Nanobody variants against ribonuclease H

The starting design was a 121-residue nanobody (VHH) modelled against a mostly helical patch of ribonuclease H from a bacterium of the candidate phyla. It sat with its framework face and all three CDR loops on the target. All structures here came from computer models, and the effects on binding were predicted by assessing those interfaces, with nothing measured.

Target sequence, possibly one domain of the protein: MEKPSVTTPKNDNVVVGDTTVSGEVIIYADGGSRGNPGQSASGFVIKDADDRVLFKGGEYVGITTNNQAEYQAVKLALEKALELGAKKVKLRLDSLLVVNQLNGSYKIRNRDLWSIHMFIKDLIGRFESFSVSHVRREFNKEADAMVNKILDEHDG

Starting nanobody: QVQLVESGGGLVQAGDSLRLSCAASGLTFRHFAMGWFRQAPGREREFVASISRKGRPYYGTDSVKGRFAISRDNAKNTMYLQMNSLKPEDTAVYYCAALKPRGSLFNQLYWGQGTQVTVSS

The predicted pose of the binder on its target:
């Protein structure tokens, strides 16, 4: 049997047509704004354990801060990972602030982030395992490219 | 109308335990992630703990981890916070919060009115 497809079609066929071998995905996510606050977008890339791209996505999020866009990217990526049937998630972000807020090392003082943080924790609880770690920006280029693509298309 | 009503607060001595309850009405409780927040006089409100719809707990800082335990009873539409080994720095108004399962991601918490916990030395 060949490896799962990198797409996740919504049809009456079994969703498992895009099932990873281990149920593990590695997610790169990024958010950005042009101004802080400013025009903002969220982007992410989901890969299997063999570094194959399973999905690239994102959305324009309106006028927000960088931090809000980064949280939105995490939420969107985790929702897609659940839709793809992932069991184990390794999340990679280039924002040390968001990594430490998600792992509980830093307090979340901005009240505007409390609800999305609780939402993300609820999503995390649906996986068999989850970890979040910091990566240098040079290793987050694909997610960043999605952010810039979305912002450029919105302005166009 | 959604209502969250906290109870179980009071005046206690350092080292004592308290259990806070948050009774929820006007919502389908099992569909809501829930949380506890607190606000000491002159300080900003802070996150204490949350519990997912599936009952998985998360704690805000190491200062409460191991001393506080969050739980939920979906049959009673009630969330709890067991607070052990209380310290004077735990003195605060404790607020129950509920996260809407759908809608906008920011500012989507329902709030209770709070219950006072006072820990004397």
């Amino acid at each position: 049997m060949e490896k799962p497809s990198v797409t996740t079609p919504k049809n009456d066929n079994v969703v498992v047509g895009d099932t990873t071998v281990s149920g593990e995905v590695i997610i790169y996510a990024d958010g950005g704004s042009r101004g802080n606050p400013g025009q903002s977008a969220s982007g992410f890339v989901i890969k299997d354990a063999d570094d194959r791209v399973l999905f690239k996505g994102g959305e324009y999020v309106g006028i927000t801060t960088n931090n809000q866009a980064e949280y939105q990217a995490v939420k969107l990526a985790l929702e897609k990972a659940l839709e793809l049937g992932a069991k184990k998630v390794k999340l990679r972000l280039d924002s040390l602030l968001v990594v430490n807020q998600l792992n509980g090392s830093y307090k979340i003082r901005n009240r505007d982030l409390w609800s999305i943080h609780m939402f993300i924790k609820d999503l995390i609880g649906r996986f068999e395992s989850f970890s979040v770690s910091h990566v240098r920006r040079e290793f987050n280029k694909e997610a960043d490219a999605m952010v810039n693509k979305i912002l450029d298309e919105h302005d166009g | 109308q959604v209502q969250l009503v906290e109870s179980g607060g009071g005046l206690v001595q350092a080292g004592d335990s308290l259990r806070l309850s948050c009774a929820a009405s006007g919502l389908t409780f099992r569909h809501f992630a829930m949380g506890w927040f607190r606000q000491a006089p002159g300080r900003e409100r802070e996150f204490v703990a949350s519990i997912s719809r599936k009952g998985r707990p998360y704690y805000g800082t190491d200062s409460v981890k191991g001393r506080f335990a969050i739980s939920r009873d979906n049959a009673k539409n009630t969330m709890y916070l067991q607070m052990n080994s209380l310290k004077p720095e735990d003195t605060a108004v404790y607020y129950c919060a509920a996260l809407k399962p759908r809608g906008s991601l920011f500012n989507q918490l329902y709030w209770g009115q709070g219950t006072q916990v006072t820990v004397s030395s």

Residues are numbered sequentially along each chain, not by an antibody scheme. The nanobody's framework residues F37, R45 and W111 gathered around target W114, while its F37, S50, L99 and L109 covered target M118. Further along that helix, target D122 lay against nanobody A33 and S52 and formed a salt bridge with R53 of CDR2. Framework E46 made another salt bridge, to target K107, and CDR3 reached across to target Q68 and Q72. Each variant was made from and compared with the template, meaning the best design up to that point.

The first variant changed S to L at position 50 in CDR2, where the serine rested against target M118. This was predicted to weaken binding greatly. The leucine kept the M118 contact and also reached target K121, and nanobody F106 picked up a contact with target D112. Added contacts alone did not explain the loss, but the larger side chain may have crowded the helix in a space better suited to serine.

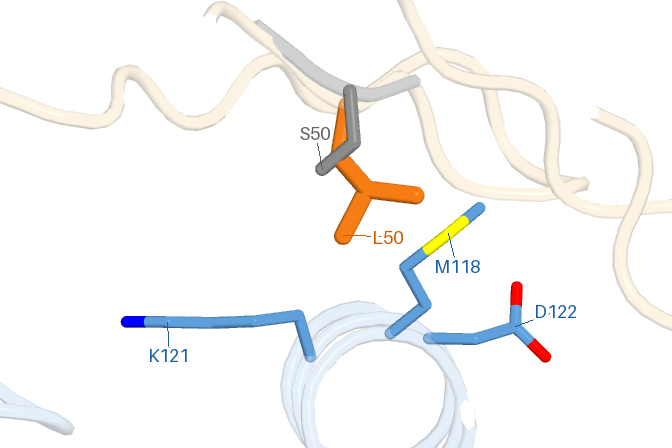
S to L at position 50, with the old side chain in gray, the new one in orange and target M118, K121 and D122 in blue. Throughout, dashed lines are the polar contacts of just the one model drawn; the text goes by what most predictions agree on, which may be fewer bonds.

Next came H to D at position 31, a CDR1 residue with no consistent contact with the target. Predicted binding was essentially unchanged, and the edit was not kept. The aspartate found no lasting partner either, although nanobody N107 now met target F119. The position probably lay too far from the target for its charge to matter.

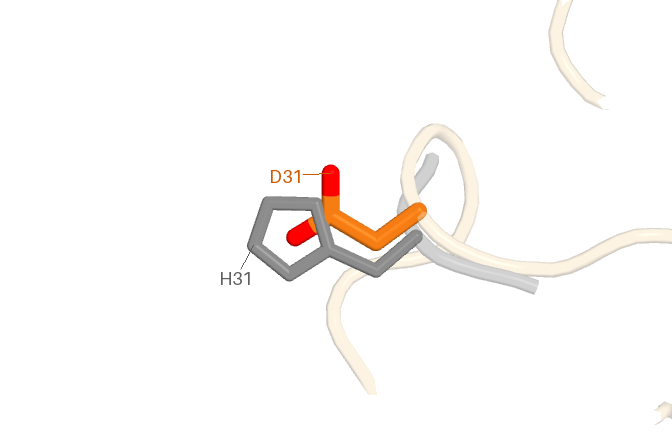
H to D at position 31, with no target residue near enough to be drawn.

Another variant paired Y to W at position 58 with F to S at position 106. In CDR2, Y58 had leaned on target K121 and hydrogen-bonded to the backbone of K121 and G125, while F106 in CDR3 had lain against target Q68 and I116. The pair was predicted to weaken binding. W58 stayed on K121 without the hydrogen bonds, S106 only grazed target D112 and S115, and the backbone of nanobody N107 lost its bond to S115. Removing either the tyrosine hydroxyl or the phenyl ring could have been responsible.

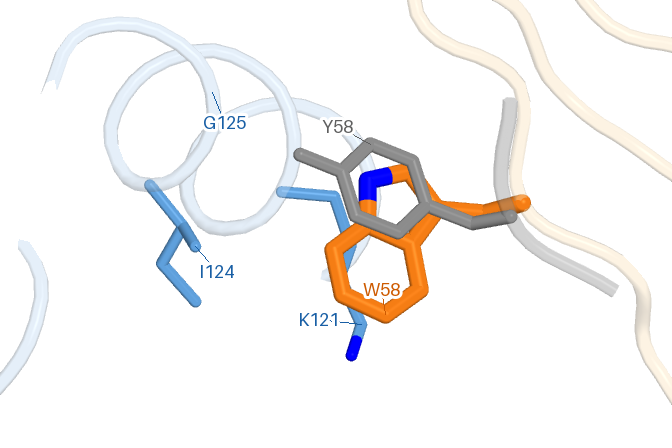
Y to W at position 58, beside target K121, I124 and G125.

G to E at position 35 was then combined with L to M at position 99. G35 in CDR1 had only brushed target M118, whereas L99 in CDR3 had nestled against target S115, M118 and F119. Together the edits were predicted to weaken binding severely. The variant could not be placed reliably on the target, so its contacts were unknown. A charged glutamate beside the nonpolar M118 patch was a plausible cause, though its effect could not be separated from that of the methionine.

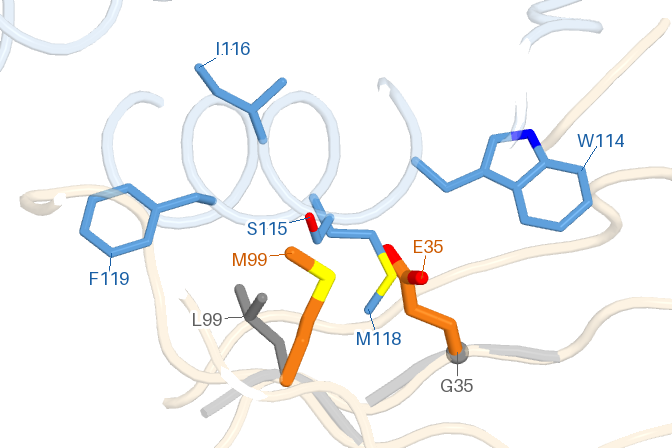
L to M at position 99 and G to E at position 35, overlaid on the template's pose, with target W114, S115, I116, M118 and F119.

The following edit was A to D at position 33 in CDR1, where the alanine touched target D122. It was predicted to weaken binding by a wide margin, and no dependable binding arrangement emerged. The likely reason was repulsion, since the edit put one carboxylate beside another that was already paired with nanobody R53.

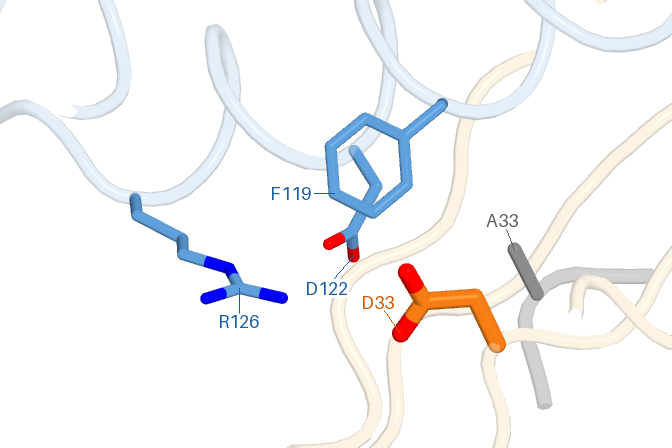
A to D at position 33, with target F119, D122 and R126.

G to Y at position 35 was tried alongside L to W at position 105. The glycine had made glancing contact with target M118. L105 in CDR3 had touched target Q72, K75 and I116, and its backbone had hydrogen-bonded to target S115 and I116. Predicted binding weakened sharply, and the nanobody's placement was uncertain. Either large aromatic group might have been hard to accommodate. Both variants that replaced G35 were consistent with little room there, but each also carried a second edit.

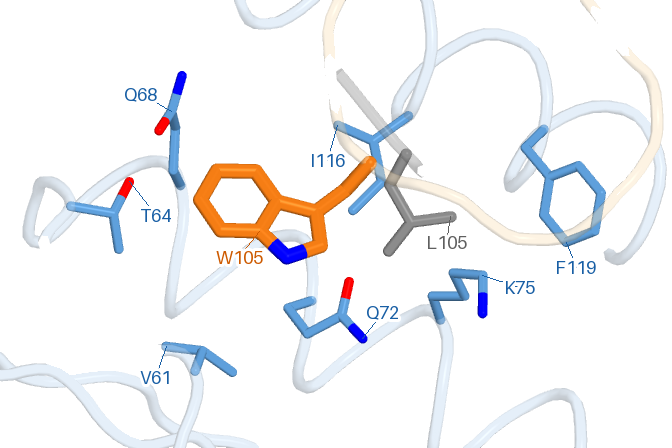
L to W at position 105, among target residues including Q68, Q72, K75 and I116.

S to R at position 50 again replaced the serine lying against target M118. The edit was predicted to weaken binding greatly, and modelling gave no trustworthy pose. Arginine would have brought a positive charge near target K121, but uncharged leucine had also fared badly, so excess size was the simpler explanation for both.

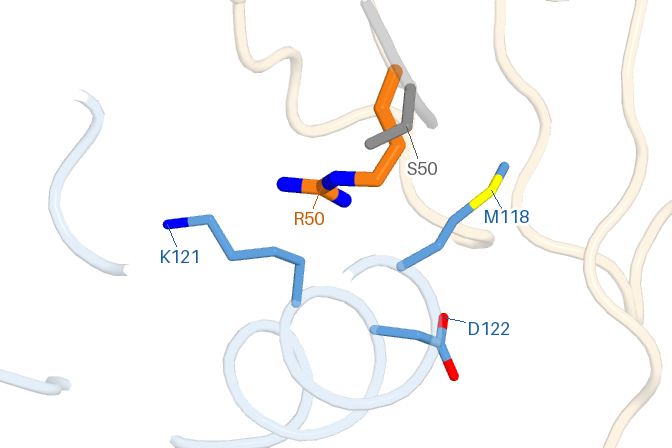
S to R at position 50, near target M118, K121 and D122.

In the next variant, A to P at position 33 replaced the alanine next to target D122. This edit was predicted to strengthen binding, and the variant became the template. Proline touched D122 just as alanine had, so the contacts did not account for the gain. Its ring restricts the backbone and may have steadied CDR1 in a suitable shape, without the charge that aspartate had introduced.

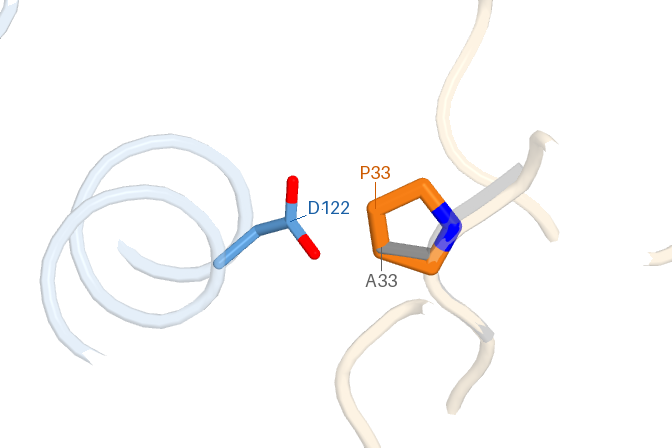
A to P at position 33, next to target D122.

On the template carrying P33, F to Y at position 32 altered a neighbouring CDR1 residue that had no stable target contact. Binding was predicted to stay about level, and phenylalanine was retained. The tyrosine did not engage the target either, which probably left its hydroxyl with little to contribute. Elsewhere, nanobody L105 gained a backbone hydrogen bond with target I116 that this template lacked, and lost its contact with target Q72.

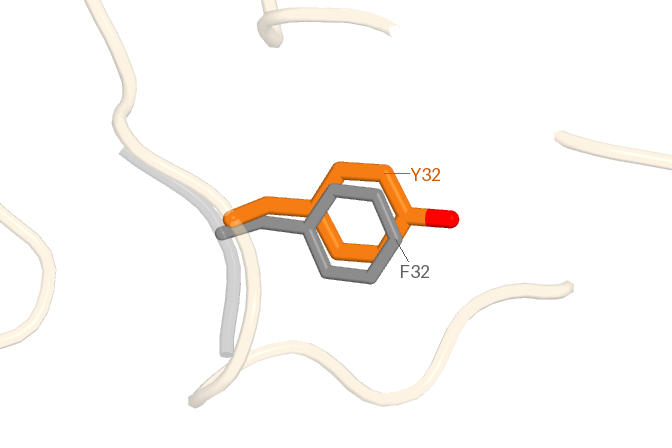
F to Y at position 32, with no target residue within drawing range.

Two CDR2 edits followed together, S to L at position 50 and S to M at position 52. These serines had rested on target M118 and D122, respectively. The combination was predicted to weaken binding substantially. L50 still met M118 and M52 lay against target K121 and D122, but nanobody R53 lost both its close packing and its backbone hydrogen bond with D122. The added bulk seemed to have displaced R53. Since leucine at 50 had already been costly alone, the methionine's share was unclear.

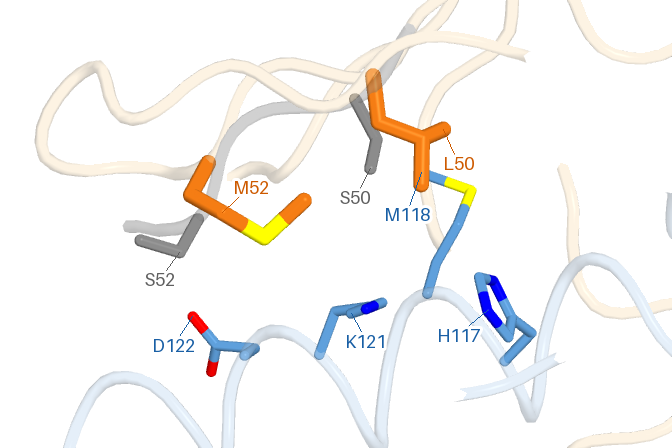
S to M at position 52 and S to L at position 50, with target H117, M118, K121 and D122.

F to S at position 106 was then made by itself. In this template the phenylalanine lay against target Q68 and D112. The edit was predicted to weaken binding. The serine's backbone hydrogen-bonded to target S115, and framework F47 gained a contact with target H117, but these apparently did not make up for the surface the ring had covered. This suggested that the same edit had contributed to the earlier loss when it was paired with W58.

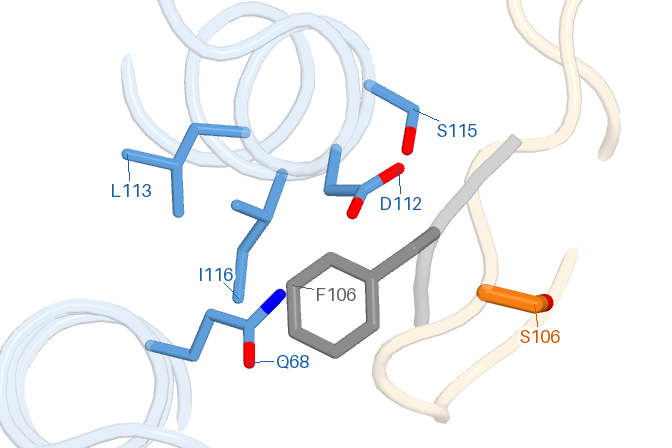
F to S at position 106, with target Q68, D112, L113, S115 and I116.

Within CDR3, L to N at position 99 was joined by N to K at position 107. The leucine had contacted target S115, M118 and F119, while N107 had only skimmed target D112 and S115. A large weakening of binding was predicted. N99 hydrogen-bonded to both the backbone and side chain of S115 and stayed on M118, but no longer reached F119. K107 remained as peripheral as the residue it replaced, and nanobody L105 came off target Q72. Trading nonpolar packing for hydrogen bonds at 99 was a likely cost, although the lysine could not be ruled out.

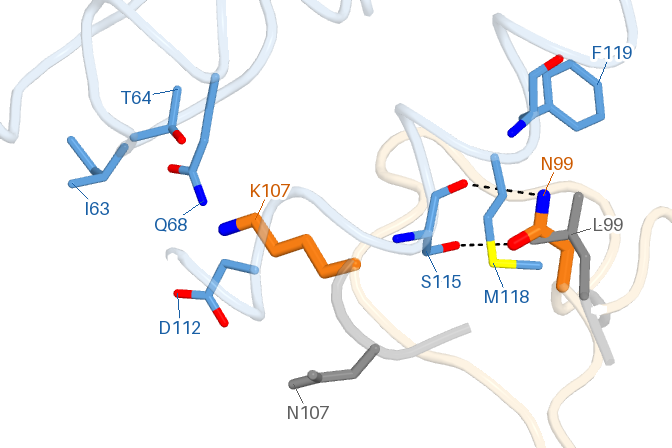
L to N at position 99 and N to K at position 107, with target residues including D112, S115, M118 and F119.

Another pairing was S to G at position 52 with P to I at position 101. The serine had sat against target D122, and the proline in CDR3 had made no regular target contact. These edits were predicted to strengthen binding, and both joined P33 in the template. G52 made only light contact with D122, and I101 just brushed target F119. Glycine may have eased the fit of CDR2 against the helix, or isoleucine may have relaxed CDR3 and added a little nonpolar surface. Neither edit was tested alone, and such faint contacts did not settle the cause.

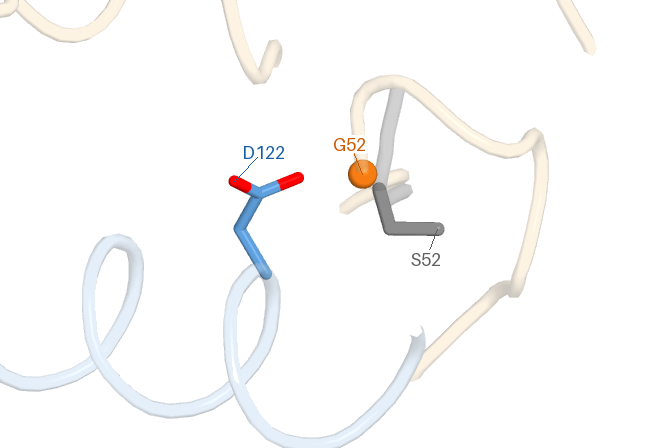
S to G at position 52, beside target D122.

From that template, L to Q at position 99 replaced the leucine bedded against target S115, M118 and F119. Binding was predicted to weaken. Glutamine hydrogen-bonded to S115 and still touched M118 and F119. Around it, nanobody F106 gained contact with target I116 and the backbone of nanobody Q108 bonded to S115, while nanobody S50 and L105 lost their contacts with target M118 and Q72, respectively. As with asparagine, a polar amide probably suited this greasy patch less well than leucine, because it must shed water to fit there.

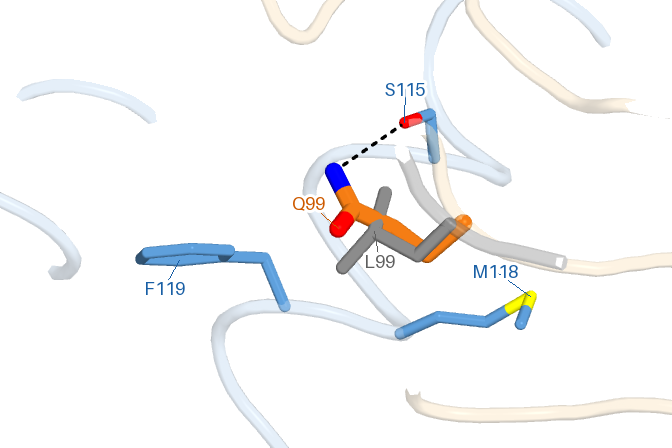
L to Q at position 99, with target S115, M118 and F119.

S to T at position 50 was combined with L to Q at position 105. In the template, the serine touched target M118 and the leucine touched target Q72. The variant was predicted to weaken binding heavily, and its position on the target could not be established with confidence. Threonine's extra methyl group may have crowded position 50, or glutamine may have been a poor substitute for leucine's nonpolar surface. The two effects could not be told apart.

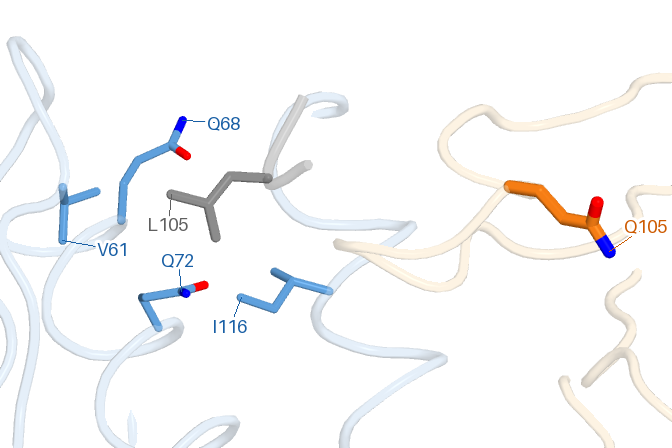
L to Q at position 105, overlaid on the template's pose, with target V61, Q68, Q72 and I116.

The best design overall carried A to P at position 33, S to G at position 52 and P to I at position 101. Together these edits were predicted to strengthen binding greatly over the starting design, and the interface was modelled with confidence.

Final nanobody: QVQLVESGGGLVQAGDSLRLSCAASGLTFRHFPMGWFRQAPGREREFVASIGRKGRPYYGTDSVKGRFAISRDNAKNTMYLQMNSLKPEDTAVYYCAALKIRGSLFNQLYWGQGTQVTVSS

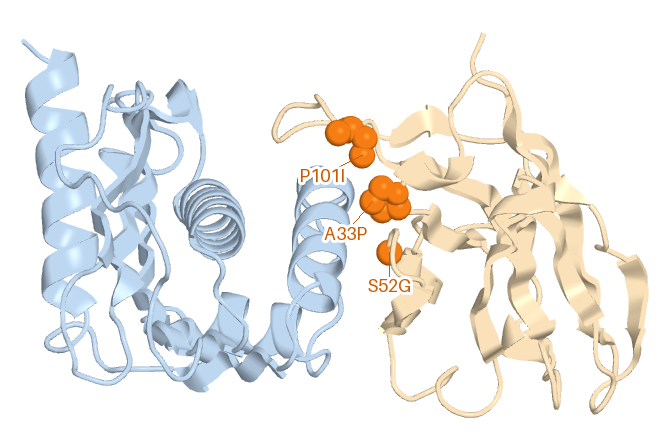
The whole final complex, with the target in pale blue, the nanobody in pale orange and the side chains that differ from the start as orange spheres.

The predictions favored a binder that covered target W114, M118 and F119 with largely nonpolar surface, supplied by nanobody F37, L99, L109 and W111 with help from R45. Leucine was preferred at 99 even over a replacement that added a hydrogen bond. Polar contacts bordered this core in the final model: nanobody R53 paired with target D122, nanobody E46 paired with target K107, and nanobody Y58 bonded to the backbone of target G104 while resting on H117 and K121. In CDR3, phenylalanine was favored over serine at 106, and leucine appeared worth keeping at 105, although it was only ever replaced alongside another edit.

Close to the helix, the predictions favored compact, uncharged nanobody residues: proline at 33, serine at 50 and, on evidence from paired edits only, glycine at 35 and glycine at 52 together with isoleucine at 101. They argued against bulk at 50, a negative charge facing target D122, and polar side chains in place of the nonpolar ones at 99 and 106.